User: A loop phenylalanine stands out in this site on a putative pre-16S rRNA nuclease from Bacillota, and an antibody Fv packs around it.

Target: MSRVMGVDFGDVRTGIALSDPSGFLASTLCTITETDMKKVAAQVAALAAQHAVSAIVIGYPKNMNNTLGPRVEKTLAFRDELAGLTGCELVLRDERCTTISATRQLNDTNTRGKKRKAVLDAVAATIILQDYLDSMAR

Starting Fv: VH: EVQLVESGGGLVQPGGSLRLSCAASGLTLSDYTMSWVRQAPGKGLEWVSVFRDSGRTRNADSVKGRFTISRDNSKNTLYLQMNSLRAEDTAVYYCARFDYLHYFDVWGQGTTVTVSS VL: DIQMTQSPSSLSASVGDRVTITCRASQSIGIWLNWYQQKPGKAPKLLIYAADLLESGVPSRFSGSGSGTDFTLTISSLQPEDFAIYYCQEGIVEGGEITFGPGTKVDIK

Structure prediction before any mutation:
């Protein structure tokens, strides 16, 4: 069995999640703090190789009206950079599919009271990957 | 106030069966991943089974094929069906909520299962 | 499979002492380690998540540190109510199983 990686690409911080070998649970791996898209792609590719990952799931944010905004364009450029650096399958996943999970996470976040940005960013990547894993098991 | 209340524990002979219940109040079980965690007398914590909010389930290898976790959304209740019970299954069984960051933040008080001849 | 170890297995200390408990993972788990307190006859209680973040309502004398494979729970000034067993738990769930450490018992002299 091989692992799947989840990526929440961001301008400054990029969240990384990793599945267990059986594809049941997504776990937070790390947050990359880097503004240079090429450097982020290189780090993601290195992590994917290190963990013997076969697929990388990248969240992309469509607008509420189903249009593709500037953030999606940056995410597609990131995907294209990454494609040149890894043999992993690259999967784009609509972040809107996680609305129920996102609502639950927001409620949990509000009740904790003490948060680091790295933890919040990592949660987003984990939600994206977990949603993908659950969809594949159907 | 969030509360988990386990029930259904008791004394049972080896090879027997028992069904544990975990009734939830103050939270909707279908919004969360839930788990059973057990603790043998004088021993540490051992994860037993998990029921993802999506409906997917996983059992620990030690109970695979013998235990079944399930959820009844209309009763807001989690279940653990335990079959082919063994002496090493003797423990306090806790119902707990499992978060996306993989910690257990809400616990019930536990229900005791004793397997002895 | 991730194996979790804790050290020491037990300790005795006086009220006011600084107490340090360590947890080691058999492979890197980043910062994704959680700590629980279990008092006699009670359910476990989450103390710390993500290595160093205190759960709401946990006294500030508790702190966590570490990353990778080595983690520490510290009680800066031990109180009588801190008599308990402390468990670590890995948050990456390697091999599809959720793993707790074996526990550290803290007795107060």

How should I read its variants?

Expert: Every structure and outcome here is computed, with nothing measured in a lab. HC and LC mark the antibody's heavy and light chains, each numbered sequentially; unmarked residues are the target's. Each variant is compared with the parent sequence, the best design so far.

User: Does LC Ile92 to Trp cost us any binding?

Expert: No, it is predicted to gain binding. In CDR-L3, isoleucine offers only a backbone hydrogen bond to Ser27. Tryptophan keeps that bond and lies against Leu18, Ser27 and Leu29, probably burying more of these largely hydrophobic strands. This becomes the parent sequence.

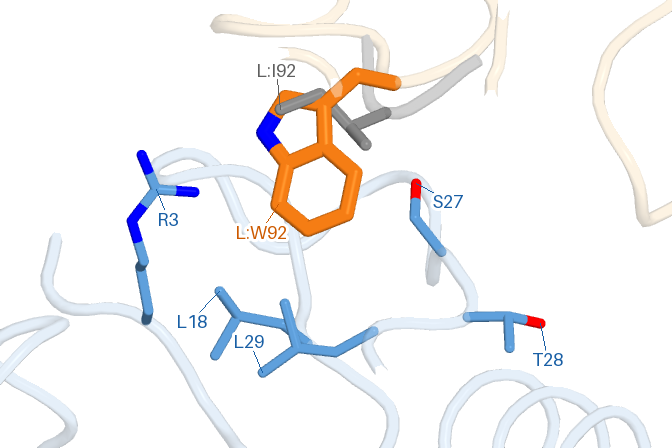
LC Ile92 to Trp beside Leu18, Ser27 and Leu29, with the old side chain gray, the new one orange and the target's residues blue. Only one of the repeated predictions is pictured each time, with dashes for its possible hydrogen bonds; the discussion ignores those that don't recur across predictions.

User: Should HC Asp99 to His bind worse than the parent sequence?

Expert: Yes, it is expected to. This CDR-H3 aspartate hydrogen-bonds to Thr109, whereas histidine rests against Gln105. Other HC hydrogen bonds to Gln105 disappear, so the new contact may not repay what it disturbs.

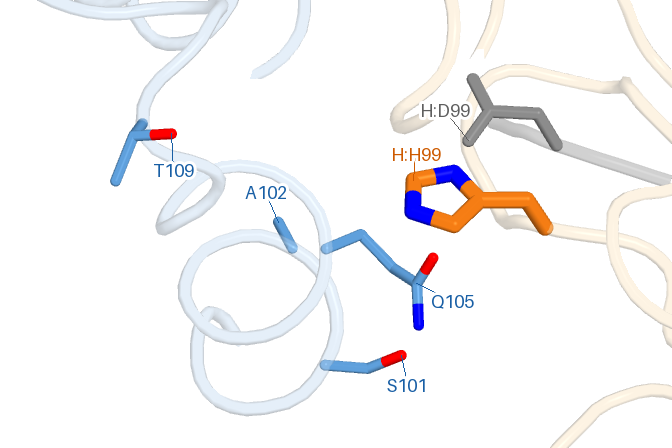
HC Asp99 to His near Gln105 and Thr109.

User: Which way does HC Phe98 to Asp with LC Tyr49 to Lys shift affinity?

Expert: Sharply downward, in the prediction. In CDR-H3, phenylalanine grazes Leu25 and Gln105, while aspartate makes no lasting contact. The framework tyrosine lies against Arg112 and hydrogen-bonds to its backbone; lysine only brushes Thr109. A positive charge may suit that arginine's neighborhood poorly, but either mutation could be responsible.

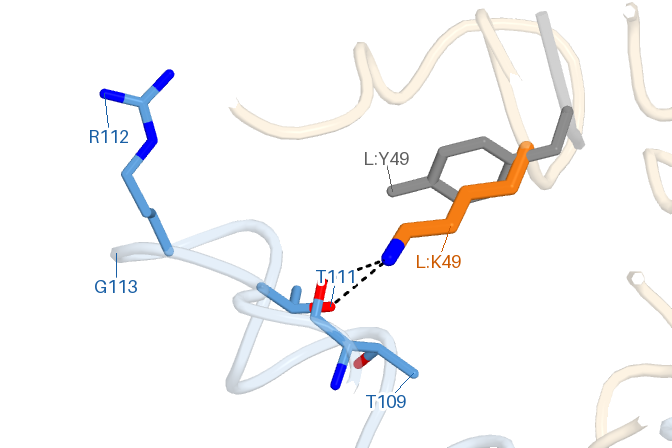
LC Tyr49 to Lys near Thr109 and Arg112.

User: Any binding benefit from HC His102 to Asn?

Expert: None; it is a predicted liability. Both CDR-H3 side chains hydrogen-bond to the Ala26 backbone, but asparagine replaces packing on Ser27 with a hydrogen bond, and LC Trp92 loses its own bond there. The ring may fit this strand better.

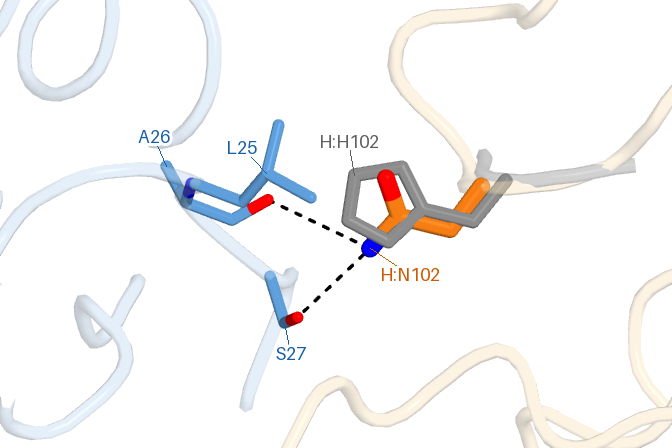
HC His102 to Asn beside Leu25, Ala26 and Ser27.

User: Does LC Gly30 to Ile with LC Val93 to Gly make the binder less effective?

Expert: No, it is modelled as more effective. Isoleucine gives CDR-L1 a hydrophobic contact with Leu29 that glycine lacks. In CDR-L3, removing valine largely releases Leu25, which HC Trp47 and LC Ile98 now touch. Their separate contributions are unknown, and both mutations join the parent sequence.

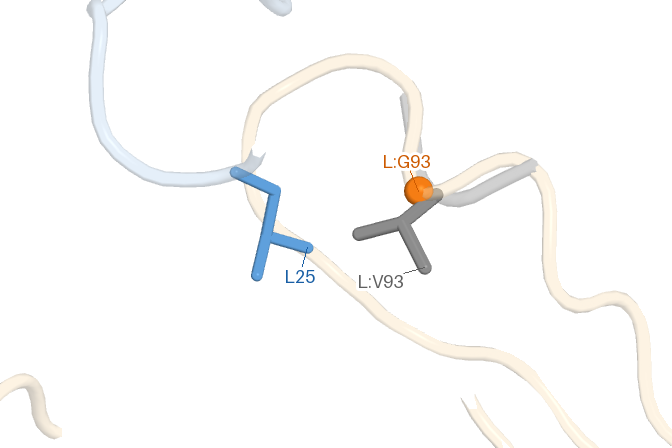
LC Val93 to Gly beside Leu25.

User: How would you describe the impact of HC Asp99 to Phe on binding?

Expert: Positive, the predictions suggest. In this parent sequence, aspartate only skims Gln105, leaving little to lose. Phenylalanine lies against Arg104 and Gln105, and its larger, nonpolar ring may cover their side chains better than histidine can. It is carried forward.

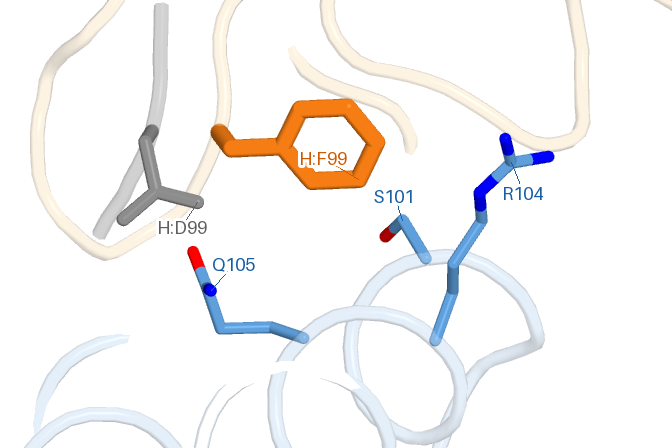
HC Asp99 to Phe beside Arg104 and Gln105.

User: Is there a binding cost to HC Tyr103 to Ile?

Expert: Yes, a computed loss. The CDR-H3 tyrosine hydrogen-bonds to Gln105, while isoleucine has no steady hold on the target. It probably lacks both the reach and the polar tip needed.

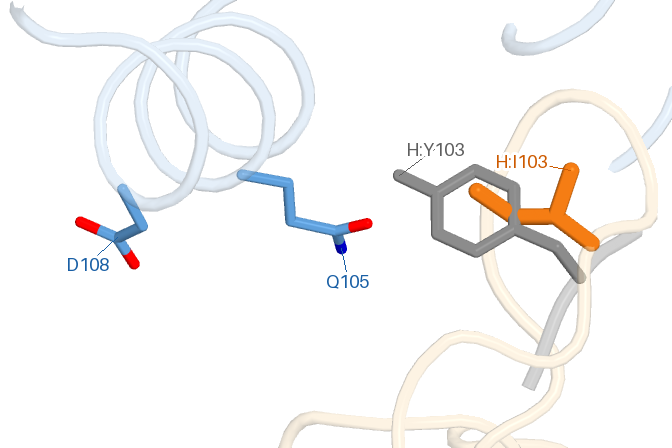
HC Tyr103 to Ile near Gln105 and Asp108.

User: Would HC Tyr100 to Asp with LC Ser56 to Asp bind less well?

Expert: Yes, weaker binding is predicted. The CDR-H3 tyrosine spans Ser101, Ala102, Gln105, Ile127 and Gln130; aspartate retains only the backbone hydrogen bond to Gln105. LC position 56, in CDR-L2, stays peripheral near Arg112 either way. Lost packing is the likelier cause, though this pair cannot establish that.

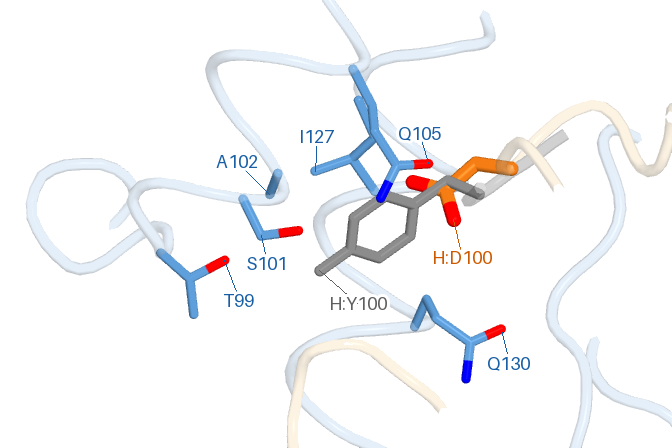
HC Tyr100 to Asp among Ser101, Ala102, Gln105, Ile127 and Gln130.

User: Where does affinity go with HC Arg52 to Tyr plus HC Leu101 to Arg?

Expert: Steeply down, by prediction. In the parent sequence, the CDR-H2 arginine meets Gln130 and forms a salt bridge with Asp134, while the CDR-H3 leucine sits against Gln105 and Val123. The variant cannot be placed reliably, so its contacts are unknown. Removing the bridge or putting a charge beside Val123 could each hurt.

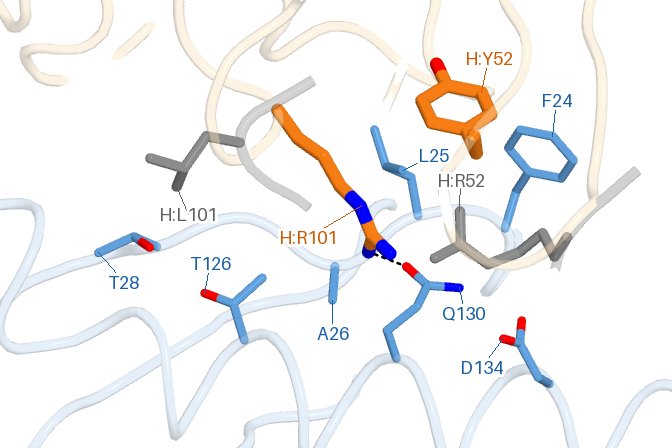
HC Leu101 to Arg and HC Arg52 to Tyr, with Phe24, Thr126, Gln130 and Asp134.

User: Does binding gain anything from HC Asp53 to Lys?

Expert: No, it is a large predicted liability. This CDR-H2 aspartate hydrogen-bonds to Thr99 and Ser101, despite lying near the like-charged Asp134. Lysine keeps only the Ser101 bond, and the antibody shifts on the target. A short hydrogen-bond acceptor seems to matter more than relieving that repulsion.

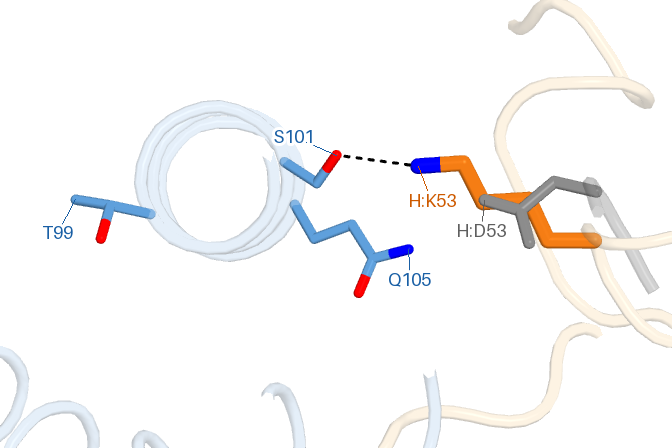
HC Asp53 to Lys near Thr99 and Ser101.

User: Does HC Tyr100 to Leu leave the binder less effective?

Expert: Yes, according to the modelling. Leucine retains contact with Gln105 and Ile127 and adds Thr126, but gives up Ser101, Ala102 and Gln130. As with aspartate, the likely shortfall is tyrosine's broad coverage of both helices, which hydrophobicity alone does not replace.

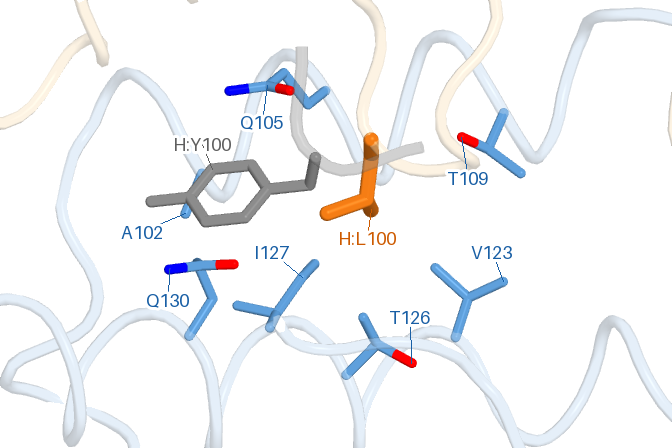
HC Tyr100 to Leu among Ala102, Gln105, Thr126, Ile127 and Gln130.

User: What effect does HC Arg52 to Gly have on binding?

Expert: A strongly negative one is expected. Glycine loses both the Asp134 salt bridge and the Gln130 contact, and CDR-H1 loses its hold on Ile100 and Ser101. This single mutation suggests the arginine is an anchor, consistent with the earlier variant carrying tyrosine here.

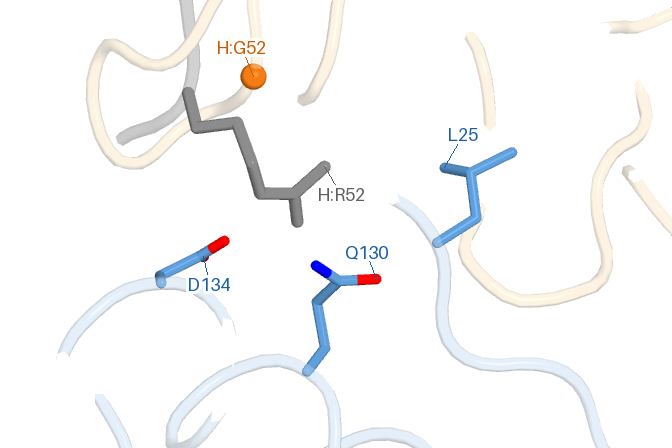
HC Arg52 to Gly near Gln130 and Asp134.

User: Do we give up binding with HC Asp53 to Asn?

Expert: Yes, some predicted binding is lost. Asparagine is similar in size but neutral, and it only brushes Ser101 and Gln105, losing the hydrogen bonds to Thr99 and Ser101. Together with lysine, this suggests those hydroxyl-bearing residues prefer a carboxylate.

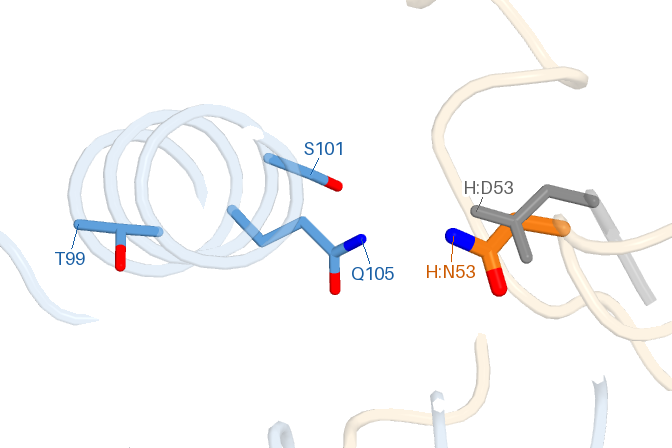
HC Asp53 to Asn near Thr99, Ser101 and Gln105.

User: Should HC Arg58 to Tyr bind worse than the parent sequence?

Expert: Yes, it is computed to. Both side chains lie against Phe24 from CDR-H2, so the local contacts do not explain the drop. Farther off, CDR-H1 trades Ile100 and Ser101 contacts for Gln105, which may contribute.

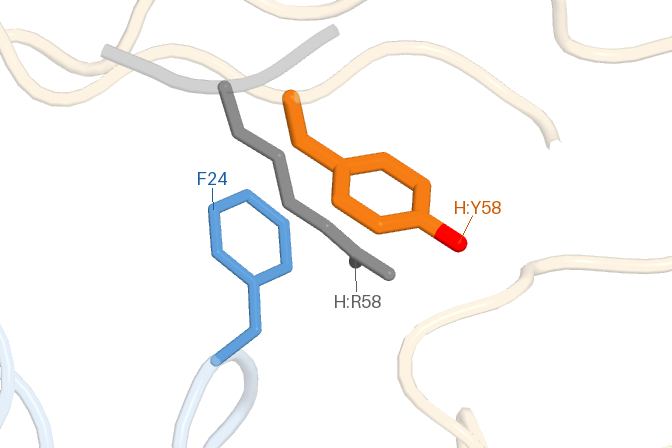
HC Arg58 to Tyr beside Phe24.

User: In which direction does HC Tyr32 to Thr with HC Leu101 to Asn move affinity?

Expert: Far downward, the predictions say. The CDR-H1 tyrosine lies against Ser101 and Arg104 and hydrogen-bonds to the latter; threonine makes no stable contact. Asparagine leaves leucine's place by Gln105 and Val123 to hydrogen-bond with Thr28, and the binding pose moves. Either loss of packing could drive this.

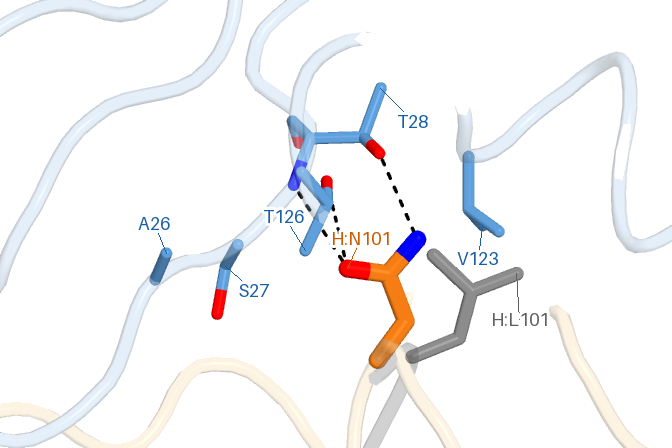
HC Leu101 to Asn near Thr28 and Val123, with the old binder laid onto the new pose.

User: Which design is best overall, and what does this target want?

Expert: The best carries LC Ile92 to Trp, LC Gly30 to Ile, LC Val93 to Gly and HC Asp99 to Phe. It is predicted to bind far better than the start, with a confidently modelled interface.

Final Fv: VH: EVQLVESGGGLVQPGGSLRLSCAASGLTLSDYTMSWVRQAPGKGLEWVSVFRDSGRTRNADSVKGRFTISRDNSKNTLYLQMNSLRAEDTAVYYCARFFYLHYFDVWGQGTTVTVSS VL: DIQMTQSPSSLSASVGDRVTITCRASQSIIIWLNWYQQKPGKAPKLLIYAADLLESGVPSRFSGSGSGTDFTLTISSLQPEDFAIYYCQEGWGEGGEITFGPGTKVDIK

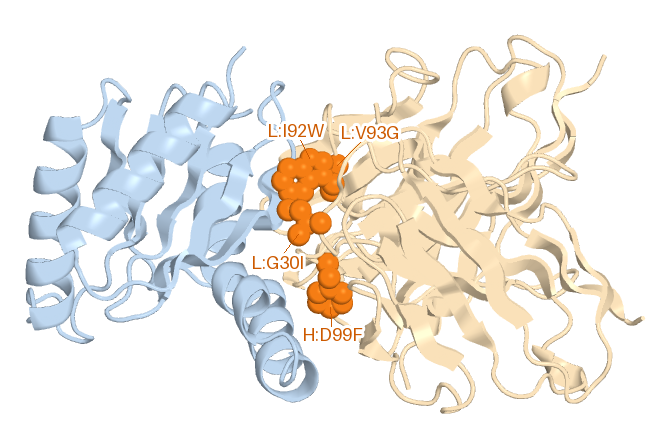
The whole final complex, with the target pale blue, the binder pale orange and side chains that differ from the start as orange spheres.

The predictions favor broad hydrophobic cover of the strands, with LC Trp92 over Leu18 and Leu29, and the ring of HC His102 by Ser27. LC Ile30 also meets Leu29, though its benefit appears only alongside LC Gly93.

Along the helices they favor aromatics: HC Phe99 against Arg104 and Gln105, HC Tyr100 reaching across to Ile127 and Gln130, and HC Tyr103 hydrogen-bonding to Gln105. In CDR-H2 they favor a positive HC Arg52 for Asp134, a carboxylate at HC position 53 for Thr99 and Ser101, and arginine over tyrosine at HC position 58 beside Phe24.

They argue against shrinking those rings, removing the HC Arg52 salt bridge, or neutralizing or reversing HC Asp53. Polar or charged replacements for HC Tyr32, HC Phe98, HC Leu101 and LC Tyr49 also look risky, although that evidence comes only from paired mutations.